Computed interface of a nanobody with a Bdellovibrionales acylphosphatase

The target is an acylphosphatase from Bdellovibrionales, a member of a family of small enzymes that hydrolyse acyl phosphates; the sequence may be one domain of a longer protein. The starting design is a 120-residue nanobody. All structures and binding effects described here are computed predictions; none has been measured at the bench. Residues are numbered sequentially along each chain, not by an antibody scheme.

Target sequence: MSLVLRHYLISGRVQGVGYRAFSQEQAESLGLKGWVRNLNSGEVEILAEGSPFALQEFEKALKEGPASSQVDGLKFVDLSDPMELSGFEVIENGEEPWRKDSFV

Starting design: QVQLVETGGGLVQAGGSLRLSCAASGNISSINEMGWFRQAPGKQRELVAAIDRSRSAYYADSVKGRFTISRDNTKGSVYLQMNSLKPEDTAVYYCAALVRITPDEKETYWGRGTQVTVSS

Predicted complex (target, then binder):
């Protein structure tokens, strides 16, 4: 099974409404690996790696969001070469969107 | 359009085995991946196993080593051999197919589900 590594930016009323915990729960049920965080822009950012099936179902859930949220937009790009991440974690807030080729 | 029909569900004692089958009909040539999801009462639907056209497989951690997915691309069939069943495996099992609708769009088609009940 070829893994897909996908980077998401979710906009709307998505911070302070349980969106990150919701995303983690959904990702875990679908066997996805990666992370979710808030950005200073007000967006929620997700990096997810898994099967195309899992990502399709994940995106349906992300577009709906938890009951207190309102999702206005969901953008994603596929990244080359899977990273073989472990676990799916809520991580520290970020200032700018993550880039795979960023220096450590 | 793709239609999916599951068979093979039922009641089995813990430690037992079942084999689920799913037959696809319609535009079988457009199916990219097939798989099995399950949903227990009060829980989210979860991905159990998936298989692509090259027969490369994915398994959820909870079923690795106990379940085996296989696929017949010509018939458009997918199978789930479930061994060493536990009460925690009790759920409705859904066959699913990930189908390319247009060059840029994919859609998941679902079967109606088949009940698997594992008694202690």
């Amino acid at each position: 099974m070829s893994l897909v590594l996908r980077h998401y930016l979710i906009s709307g009323r998505v911070q302070g409404v349980g969106y990150r915990a919701f995303s983690q729960e959904q990702a875990e049920s679908l066997g996805l690996k990666g992370w979710v965080r808030n950005l200073n822009s007000g967006e929620v950012e997700i990096l997810a790696e898994g099967s195309p099936f899992a990502l399709q179902e994940f995106e349906k859930a992300l577009k709906e969001g938890p009951a207190s949220s309102q999702v206005d937009g969901l953008k994603f790009v596929d990244l080359s070469d899977p990273m073989e991440l472990s676990g799916f974690e809520v991580i520290e807030n970020g200032e700018e969107p993550w880039r795979k080729d960023s220096f450590v | 359009q793709v239609q999916l029909v599951e068979t093979g569900g039922g009641l089995v004692q813990a430690g037992g085995s079942l084999r689920l089958s799913c037959a696809a009909s319609g535009n079988i040539s457009s199916i990219n991946e097939m798989g099995w999801f399950r949903q227990a009462p009060g829980k989210q639907r979860e991905l159990v196993a998936a298989i692509d056209r090259s027969r490369s497989a994915y398994y959820a951690d909870s079923v690795k080593g106990r379940f085996t997915i296989s696929r017949d691309n010509t018939k458009g069939s997918v199978y789930l051999q479930m061994n060493s069943l536990k009460p925690e495996d009790t759920a409705v099992y859904y066959c699913a197919a990930l189908v390319r609708i247009t060059p840029d769009e994919k859609e998941t088609y679902w079967g109606r589900g088949t009940q698997v009940t594992v008694s202690s």

In the starting model, the binder sits across a surface formed by the target's first residue, Met1, the stretch around Ser29 and Leu30, and the segment from Pro52 to Glu57. Binder Glu33, in CDR1, packs against target Met1, Pro52 and Phe53. In CDR2, Asp52 and Tyr58 pack on Met1, and the Ser56 side chain hydrogen-bonds to the Met1 backbone. In CDR3, Leu98 packs on Pro52, Phe53 and Gln56, the Lys106 backbone hydrogen-bonds to Gln56, and Thr108 hydrogen-bonds to Glu57. The framework contributes too: Phe37 packs on Phe53 and Glu57, Gln44 hydrogen-bonds to Glu25 and Gln26, and Leu47 pairs backbone to backbone with Ser29.

Each candidate is compared with the reference, which is at first this starting design. A candidate that ranks better becomes the new reference.

1. Candidate 1 carries p.Tyr58Ser in CDR2. It ranks worse, so the reference stands. In the reference, Tyr58 lays its side chain against target Met1. The model does not place the variant confidently, so no replacement contacts can be described. A likely reason for the predicted loss is that serine is too small to supply the contact surface of the aromatic ring.

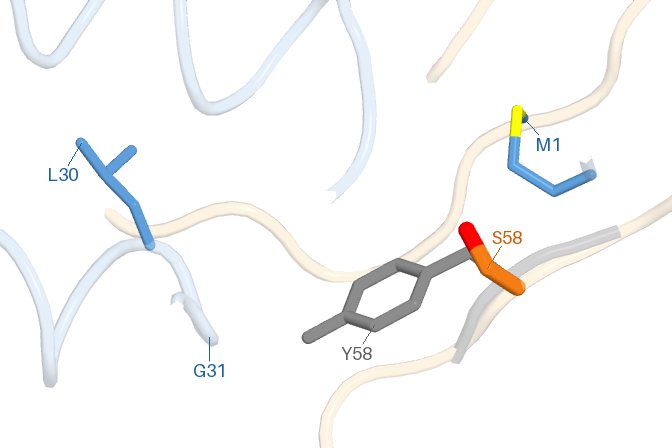
Close-up of p.Tyr58Ser laid onto the earlier design's pose, with the old side chain gray, the new one orange and target residues Met1, Leu30 and Gly31 blue. In every panel, a dashed line is a polar contact in that particular model; some don't hold up in repeat predictions, and the text doesn't count them.

2. Candidate 2 carries p.Glu33Gly in CDR1. It is predicted to bind more weakly, and the reference is unchanged. Glu33 packs against target Met1, Pro52 and Phe53; the variant has no reliable modelled pose. Glycine has no side chain with which to fill that space, which probably accounts for the loss.

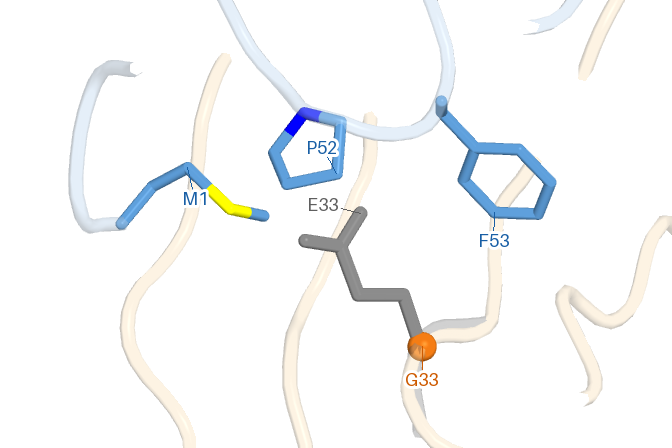
Close-up of p.Glu33Gly laid onto the earlier design's pose, with target residues Met1, Pro52 and Phe53.

3. Candidate 3 carries p.Met34Phe, also in CDR1. The change is expected to reduce affinity and is not kept. Met34 makes only marginal contact with target Phe53, and the model is not confident about where the variant sits. Phenylalanine may be too bulky and rigid for this position, but the contacts alone do not settle the matter.

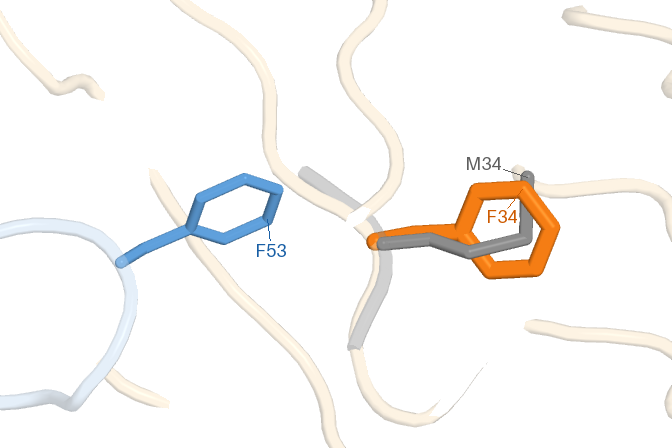
Close-up of p.Met34Phe laid onto the earlier design's pose, with target residue Phe53.

4. Candidate 4 carries p.Glu107Asp in CDR3. It ranks better and becomes the reference. Glu107 only grazes target Gln56, whereas Asp107 forms a salt bridge with target Lys60. Both side chains are acidic, so the charge itself is not new; the shorter one appears better placed to pair with the lysine.

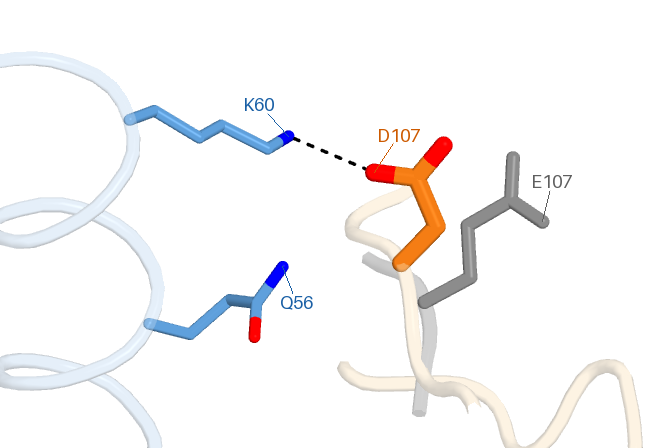
Close-up of p.Glu107Asp, with target residues Gln56 and Lys60.

5. Candidate 5 combines p.Met34Gly in CDR1 with p.Leu98Ala in CDR3. The pair brings a large predicted loss, and the reference remains as it was. Met34 has only a slight contact with target Phe53, while Leu98 packs on Pro52, Phe53 and Gln56. No confident pose emerges for the variant. Both replacements are smaller, so lost nonpolar surface is a plausible cause, though the share owed to each change is unknown.

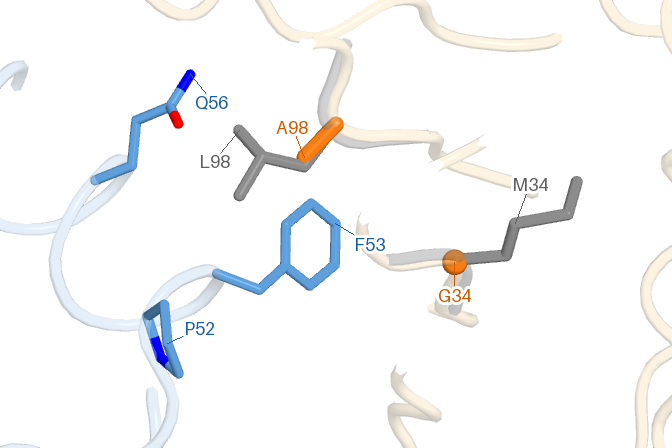
Close-up of p.Leu98Ala and p.Met34Gly, with target residues Pro52, Phe53 and Gln56.

6. Candidate 6 combines p.Glu33Asp in CDR1 with p.Lys106Leu in CDR3. A predicted gain follows, and both changes are carried forward. Glu33 packs on target Met1, Pro52 and Phe53 and hydrogen-bonds to the Phe53 backbone; Asp33 keeps only the packing on Met1 and Phe53. Position 106 holds its hydrogen bond to Gln56 through the binder's backbone, whichever side chain is present. Binder Ala50 now packs on Met1. The listed contacts do not clearly explain the gain, nor do they divide it between the two changes.

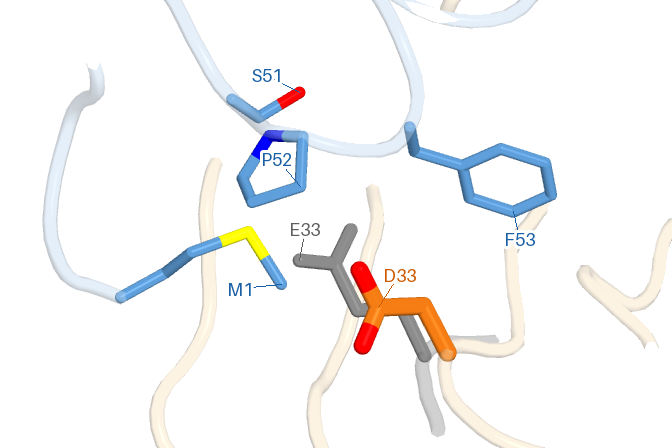
Close-up of p.Glu33Asp, with target residues Met1, Ser51, Pro52 and Phe53.

7. Candidate 7 carries p.Gly35Lys, at the end of CDR1. It ranks far worse and is set aside. Gly35 lies at the edge of contact with target Phe53, and the variant cannot be placed with confidence. A long, charged side chain is probably hard to accommodate where the reference has none.

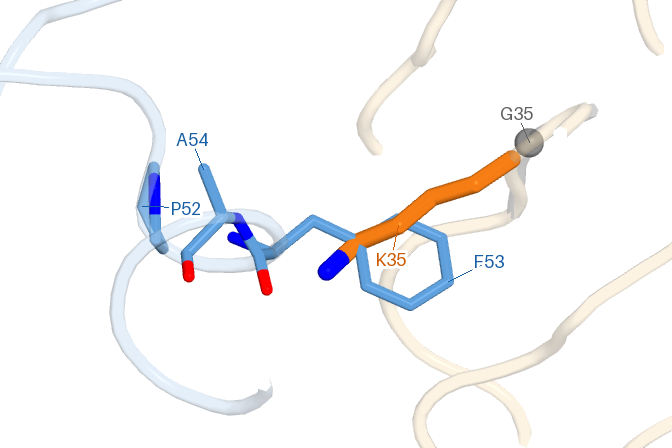
Close-up of p.Gly35Lys laid onto the earlier design's pose, with target residues Pro52, Phe53 and Ala54.

8. Candidate 8 combines p.Tyr58Lys in CDR2 with p.Ala97Glu in CDR3. It is predicted to bind much more weakly, leaving the reference in place. Tyr58 packs on target Met1, and Ala97 has a faint contact with Phe53; the variant's pose is too uncertain to read. Loss of the aromatic ring at 58 may contribute, as may the larger, charged side chain at 97, but the two effects cannot be separated.

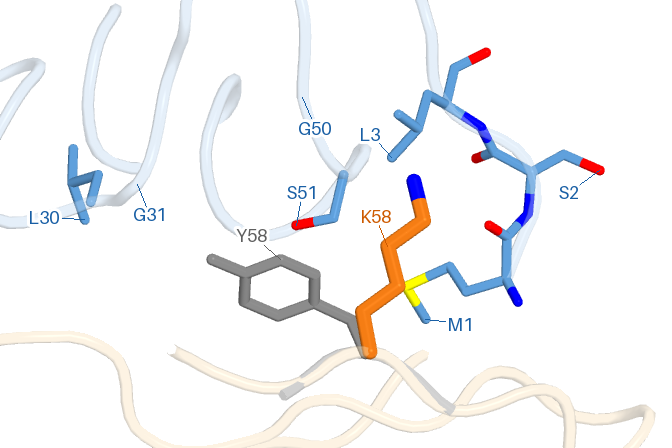
Close-up of p.Tyr58Lys laid onto the earlier design's pose, with target residues Met1, Ser2, Leu3, Leu30, Gly31, Gly50 and Ser51.

9. Candidate 9 combines p.Asp33Val in CDR1 with p.Ser56Trp in CDR2. Together they are expected to reduce affinity strongly, and neither is kept. Asp33 packs on target Met1 and Phe53, while the Ser56 side chain hydrogen-bonds to the Met1 backbone and also packs there. The variant gives no dependable pose. Valine removes the acidic group and tryptophan adds considerable bulk; either could be responsible.

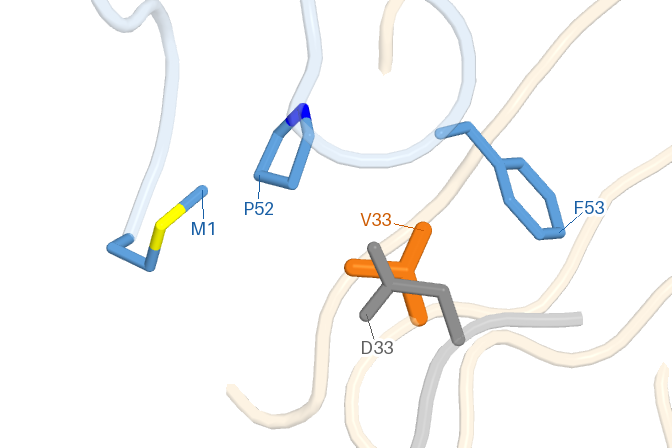
Close-up of p.Asp33Val, with target residues Met1, Pro52 and Phe53.

10. Candidate 10 combines p.Asn32Asp in CDR1 with p.Leu98His in CDR3. It ranks far better and becomes the reference. Residue 32 has no steady target contact before or after. His98 retains the packing of Leu98 on target Phe53 and Gln56 and adds a hydrogen bond to Glu57. Elsewhere, binder Leu47 gains packing on Phe53, Tyr58 on Ser51, and Thr108 a hydrogen bond to Lys60. Against this, Ser56 and Ala96 lose packing on Met1 and Phe53 respectively, and the Leu106 backbone loses its bond to Gln56. Histidine's mix of ring and polar groups plausibly suits a site with both Phe53 and Glu57, but a contribution from Asp32 cannot be excluded.

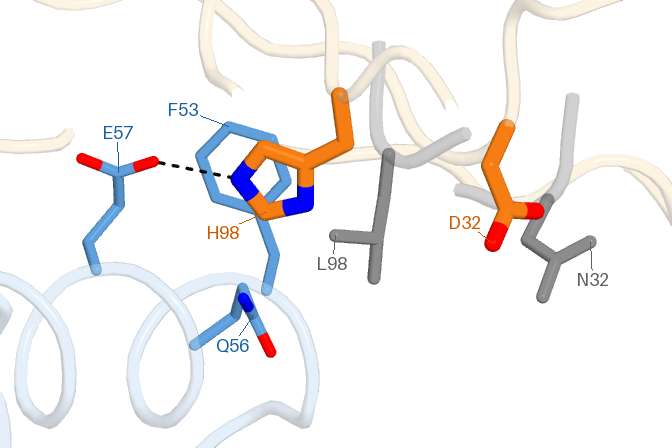
Close-up of p.Leu98His and p.Asn32Asp, with target residues Phe53, Gln56 and Glu57.

11. Candidate 11 carries p.Asp52Leu in CDR2. Its predicted binding is about the same, so the reference does not change. Asp52 packs on target Met1; Leu52 packs on the target's Pro52 instead. Binder Asp33 and Ala50 also lose their packing on Met1, and Ser56 its hydrogen bond to the Met1 backbone. The new nonpolar contact with proline may offset these losses.

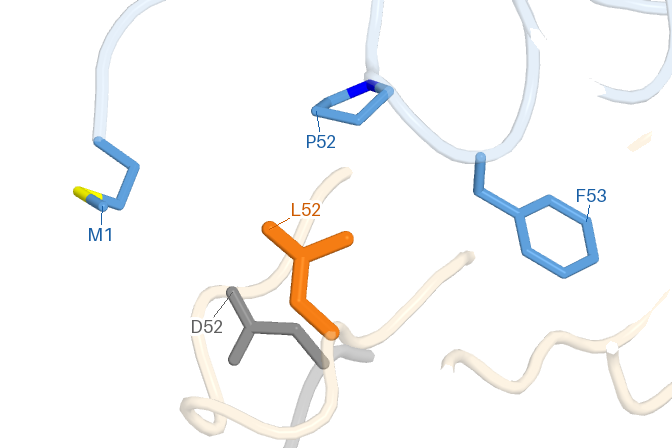
Close-up of p.Asp52Leu, with target residues Met1, Pro52 and Phe53.

12. Candidate 12 carries p.Ile51Lys, next door in CDR2. This one ranks worse and is dropped. Ile51 just reaches target Met1, while Lys51 has no steady contact. The same Met1 contacts of Asp33, Ala50 and Ser56 disappear as in the previous candidate. Here a charged side chain replaces a nonpolar one and brings no compensating contact, which may explain the predicted loss.

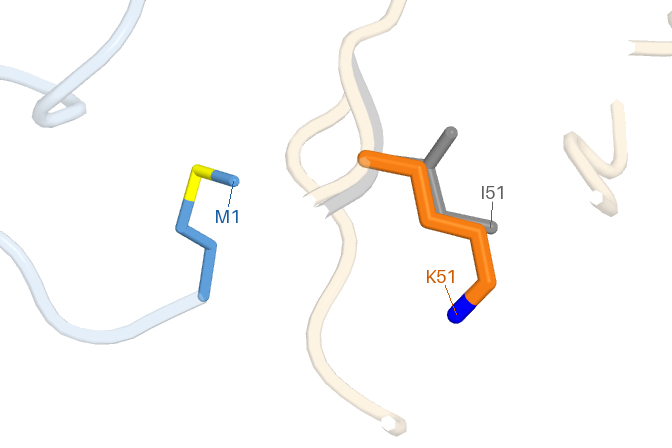
Close-up of p.Ile51Lys, with target residue Met1.

13. Candidate 13 combines p.Gly35Ile in CDR1 with p.Tyr58Leu in CDR2. A large predicted loss results, and the reference holds. Gly35 sits at the margin of target Phe53; Tyr58 now packs on Met1, Leu3 and Ser51. The variant lacks a trustworthy pose. Leucine is nonpolar but has no aromatic ring, and isoleucine adds bulk at 35, so both changes are suspects.

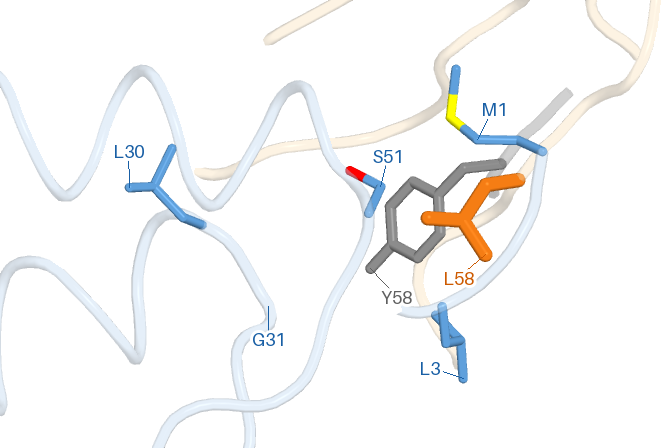
Close-up of p.Tyr58Leu, with target residues Met1, Leu3, Leu30, Gly31 and Ser51.

14. Candidate 14 combines p.Asp33Ser in CDR1 with p.Ala50Gly in CDR2. It ranks far worse, and the reference is retained. Asp33 and Ala50 each pack on target Met1 and Phe53. Ser33 keeps only Phe53, and Gly50 has just a trace of contact with Met1. Both replacements are smaller, which fits the thinner packing around Met1, but their effects are not isolated.

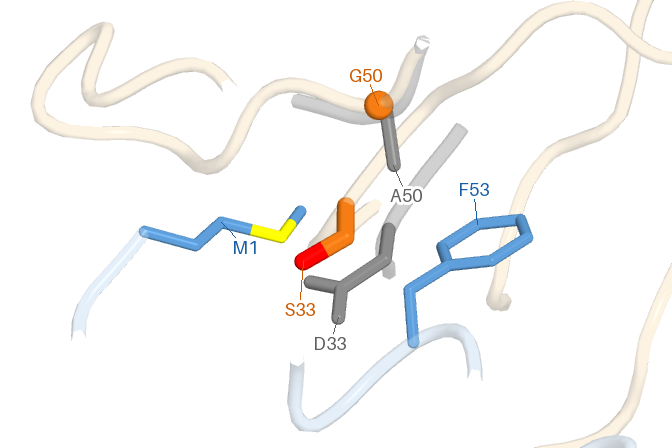
Close-up of p.Asp33Ser and p.Ala50Gly, with target residues Met1 and Phe53.

15. Candidate 15 combines p.Gly35Asp in CDR1 with p.Ser56Pro in CDR2. It is predicted to bind far more weakly and is not adopted. Gly35 is marginal to target Phe53, while the Ser56 side chain hydrogen-bonds to the Met1 backbone. No confident variant pose is available. Proline's side chain cannot make that hydrogen bond, and aspartate puts size and charge at 35; either may matter.

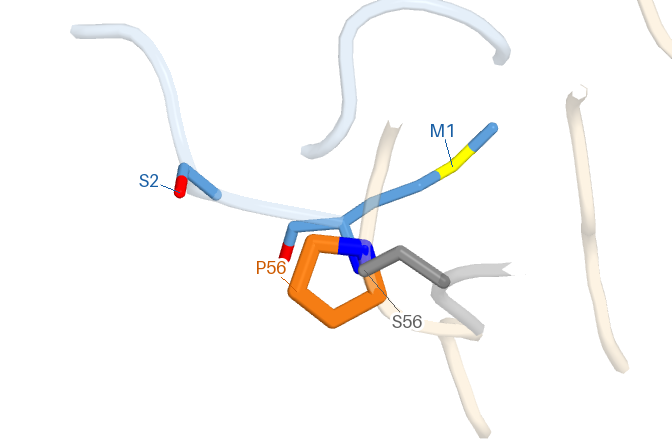
Close-up of p.Ser56Pro laid onto the earlier design's pose, with target residues Met1 and Ser2.

16. Candidate 16 combines p.Ser56Ala and p.Tyr58Glu, both in CDR2. The outcome is a predicted loss, and the reference stays. Ala56 packs on target Met1 but gives up the hydrogen bond to its backbone. Glu58 keeps packing on Met1 and Ser51 and gains a hydrogen bond to Ser51, yet loses Leu3; Ala50 also loses its packing on Met1. The new polar contact apparently does not make up for the missing ring and serine hydroxyl.

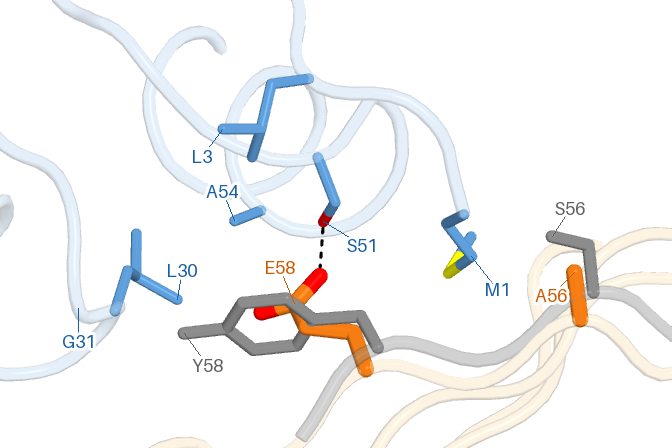
Close-up of p.Tyr58Glu and p.Ser56Ala, with target residues Met1, Leu3, Leu30, Gly31, Ser51 and Ala54.

The overall best design is therefore candidate 10, which ranks far better than the start. It carries p.Asn32Asp, p.Glu33Asp, p.Leu98His, p.Lys106Leu and p.Glu107Asp, and its modelled interface is confident.

Final design: QVQLVETGGGLVQAGGSLRLSCAASGNISSIDDMGWFRQAPGKQRELVAAIDRSRSAYYADSVKGRFTISRDNTKGSVYLQMNSLKPEDTAVYYCAAHVRITPDELDTYWGRGTQVTVSS

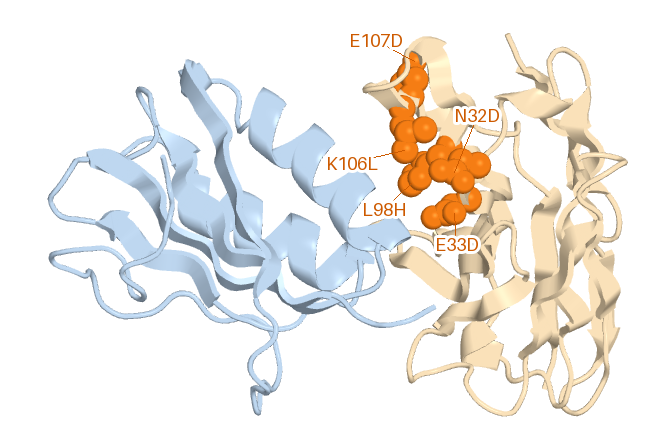
The whole final complex, with the target pale blue, the binder pale orange and the side chains that differ from the start shown as orange spheres.

What this target wants from a binder

The predictions favor a binder that covers target Met1 and Phe53 closely and places polar groups near Glu57 and Lys60. At position 58, they favor tyrosine: serine alone ranks worse, and lysine, leucine and glutamate all appear in losing pairs. At 33, an acidic side chain is preferred. Glycine alone ranks worse, and valine and serine occur only in pairs that rank far worse; aspartate arrives in a winning pair, so its advantage over glutamate is not isolated.

Position 35 should stay glycine. Lysine alone brings a large predicted loss, and isoleucine and aspartate fare no better in combination. Nearby, Met34 is better left alone than changed to phenylalanine, and Ile51 than changed to lysine. Serine at 56 and alanine at 50 look worth keeping, though every change there was tested alongside another. Position 52 is more forgiving, since aspartate and leucine rank about equally.

In CDR3, aspartate at 107 has the clearest support, as a single change that gains a salt bridge to Lys60. Histidine at 98 is promising for its packing on Phe53 and its hydrogen bond to Glu57, but it came with Asp32; alanine at 98 appears only in a losing pair. Leucine at 106 is likewise unproven on its own. Framework residues Phe37, Gln44 and Leu47 support the modelled interface but were never varied, so their contacts suggest caution without showing what else they would tolerate.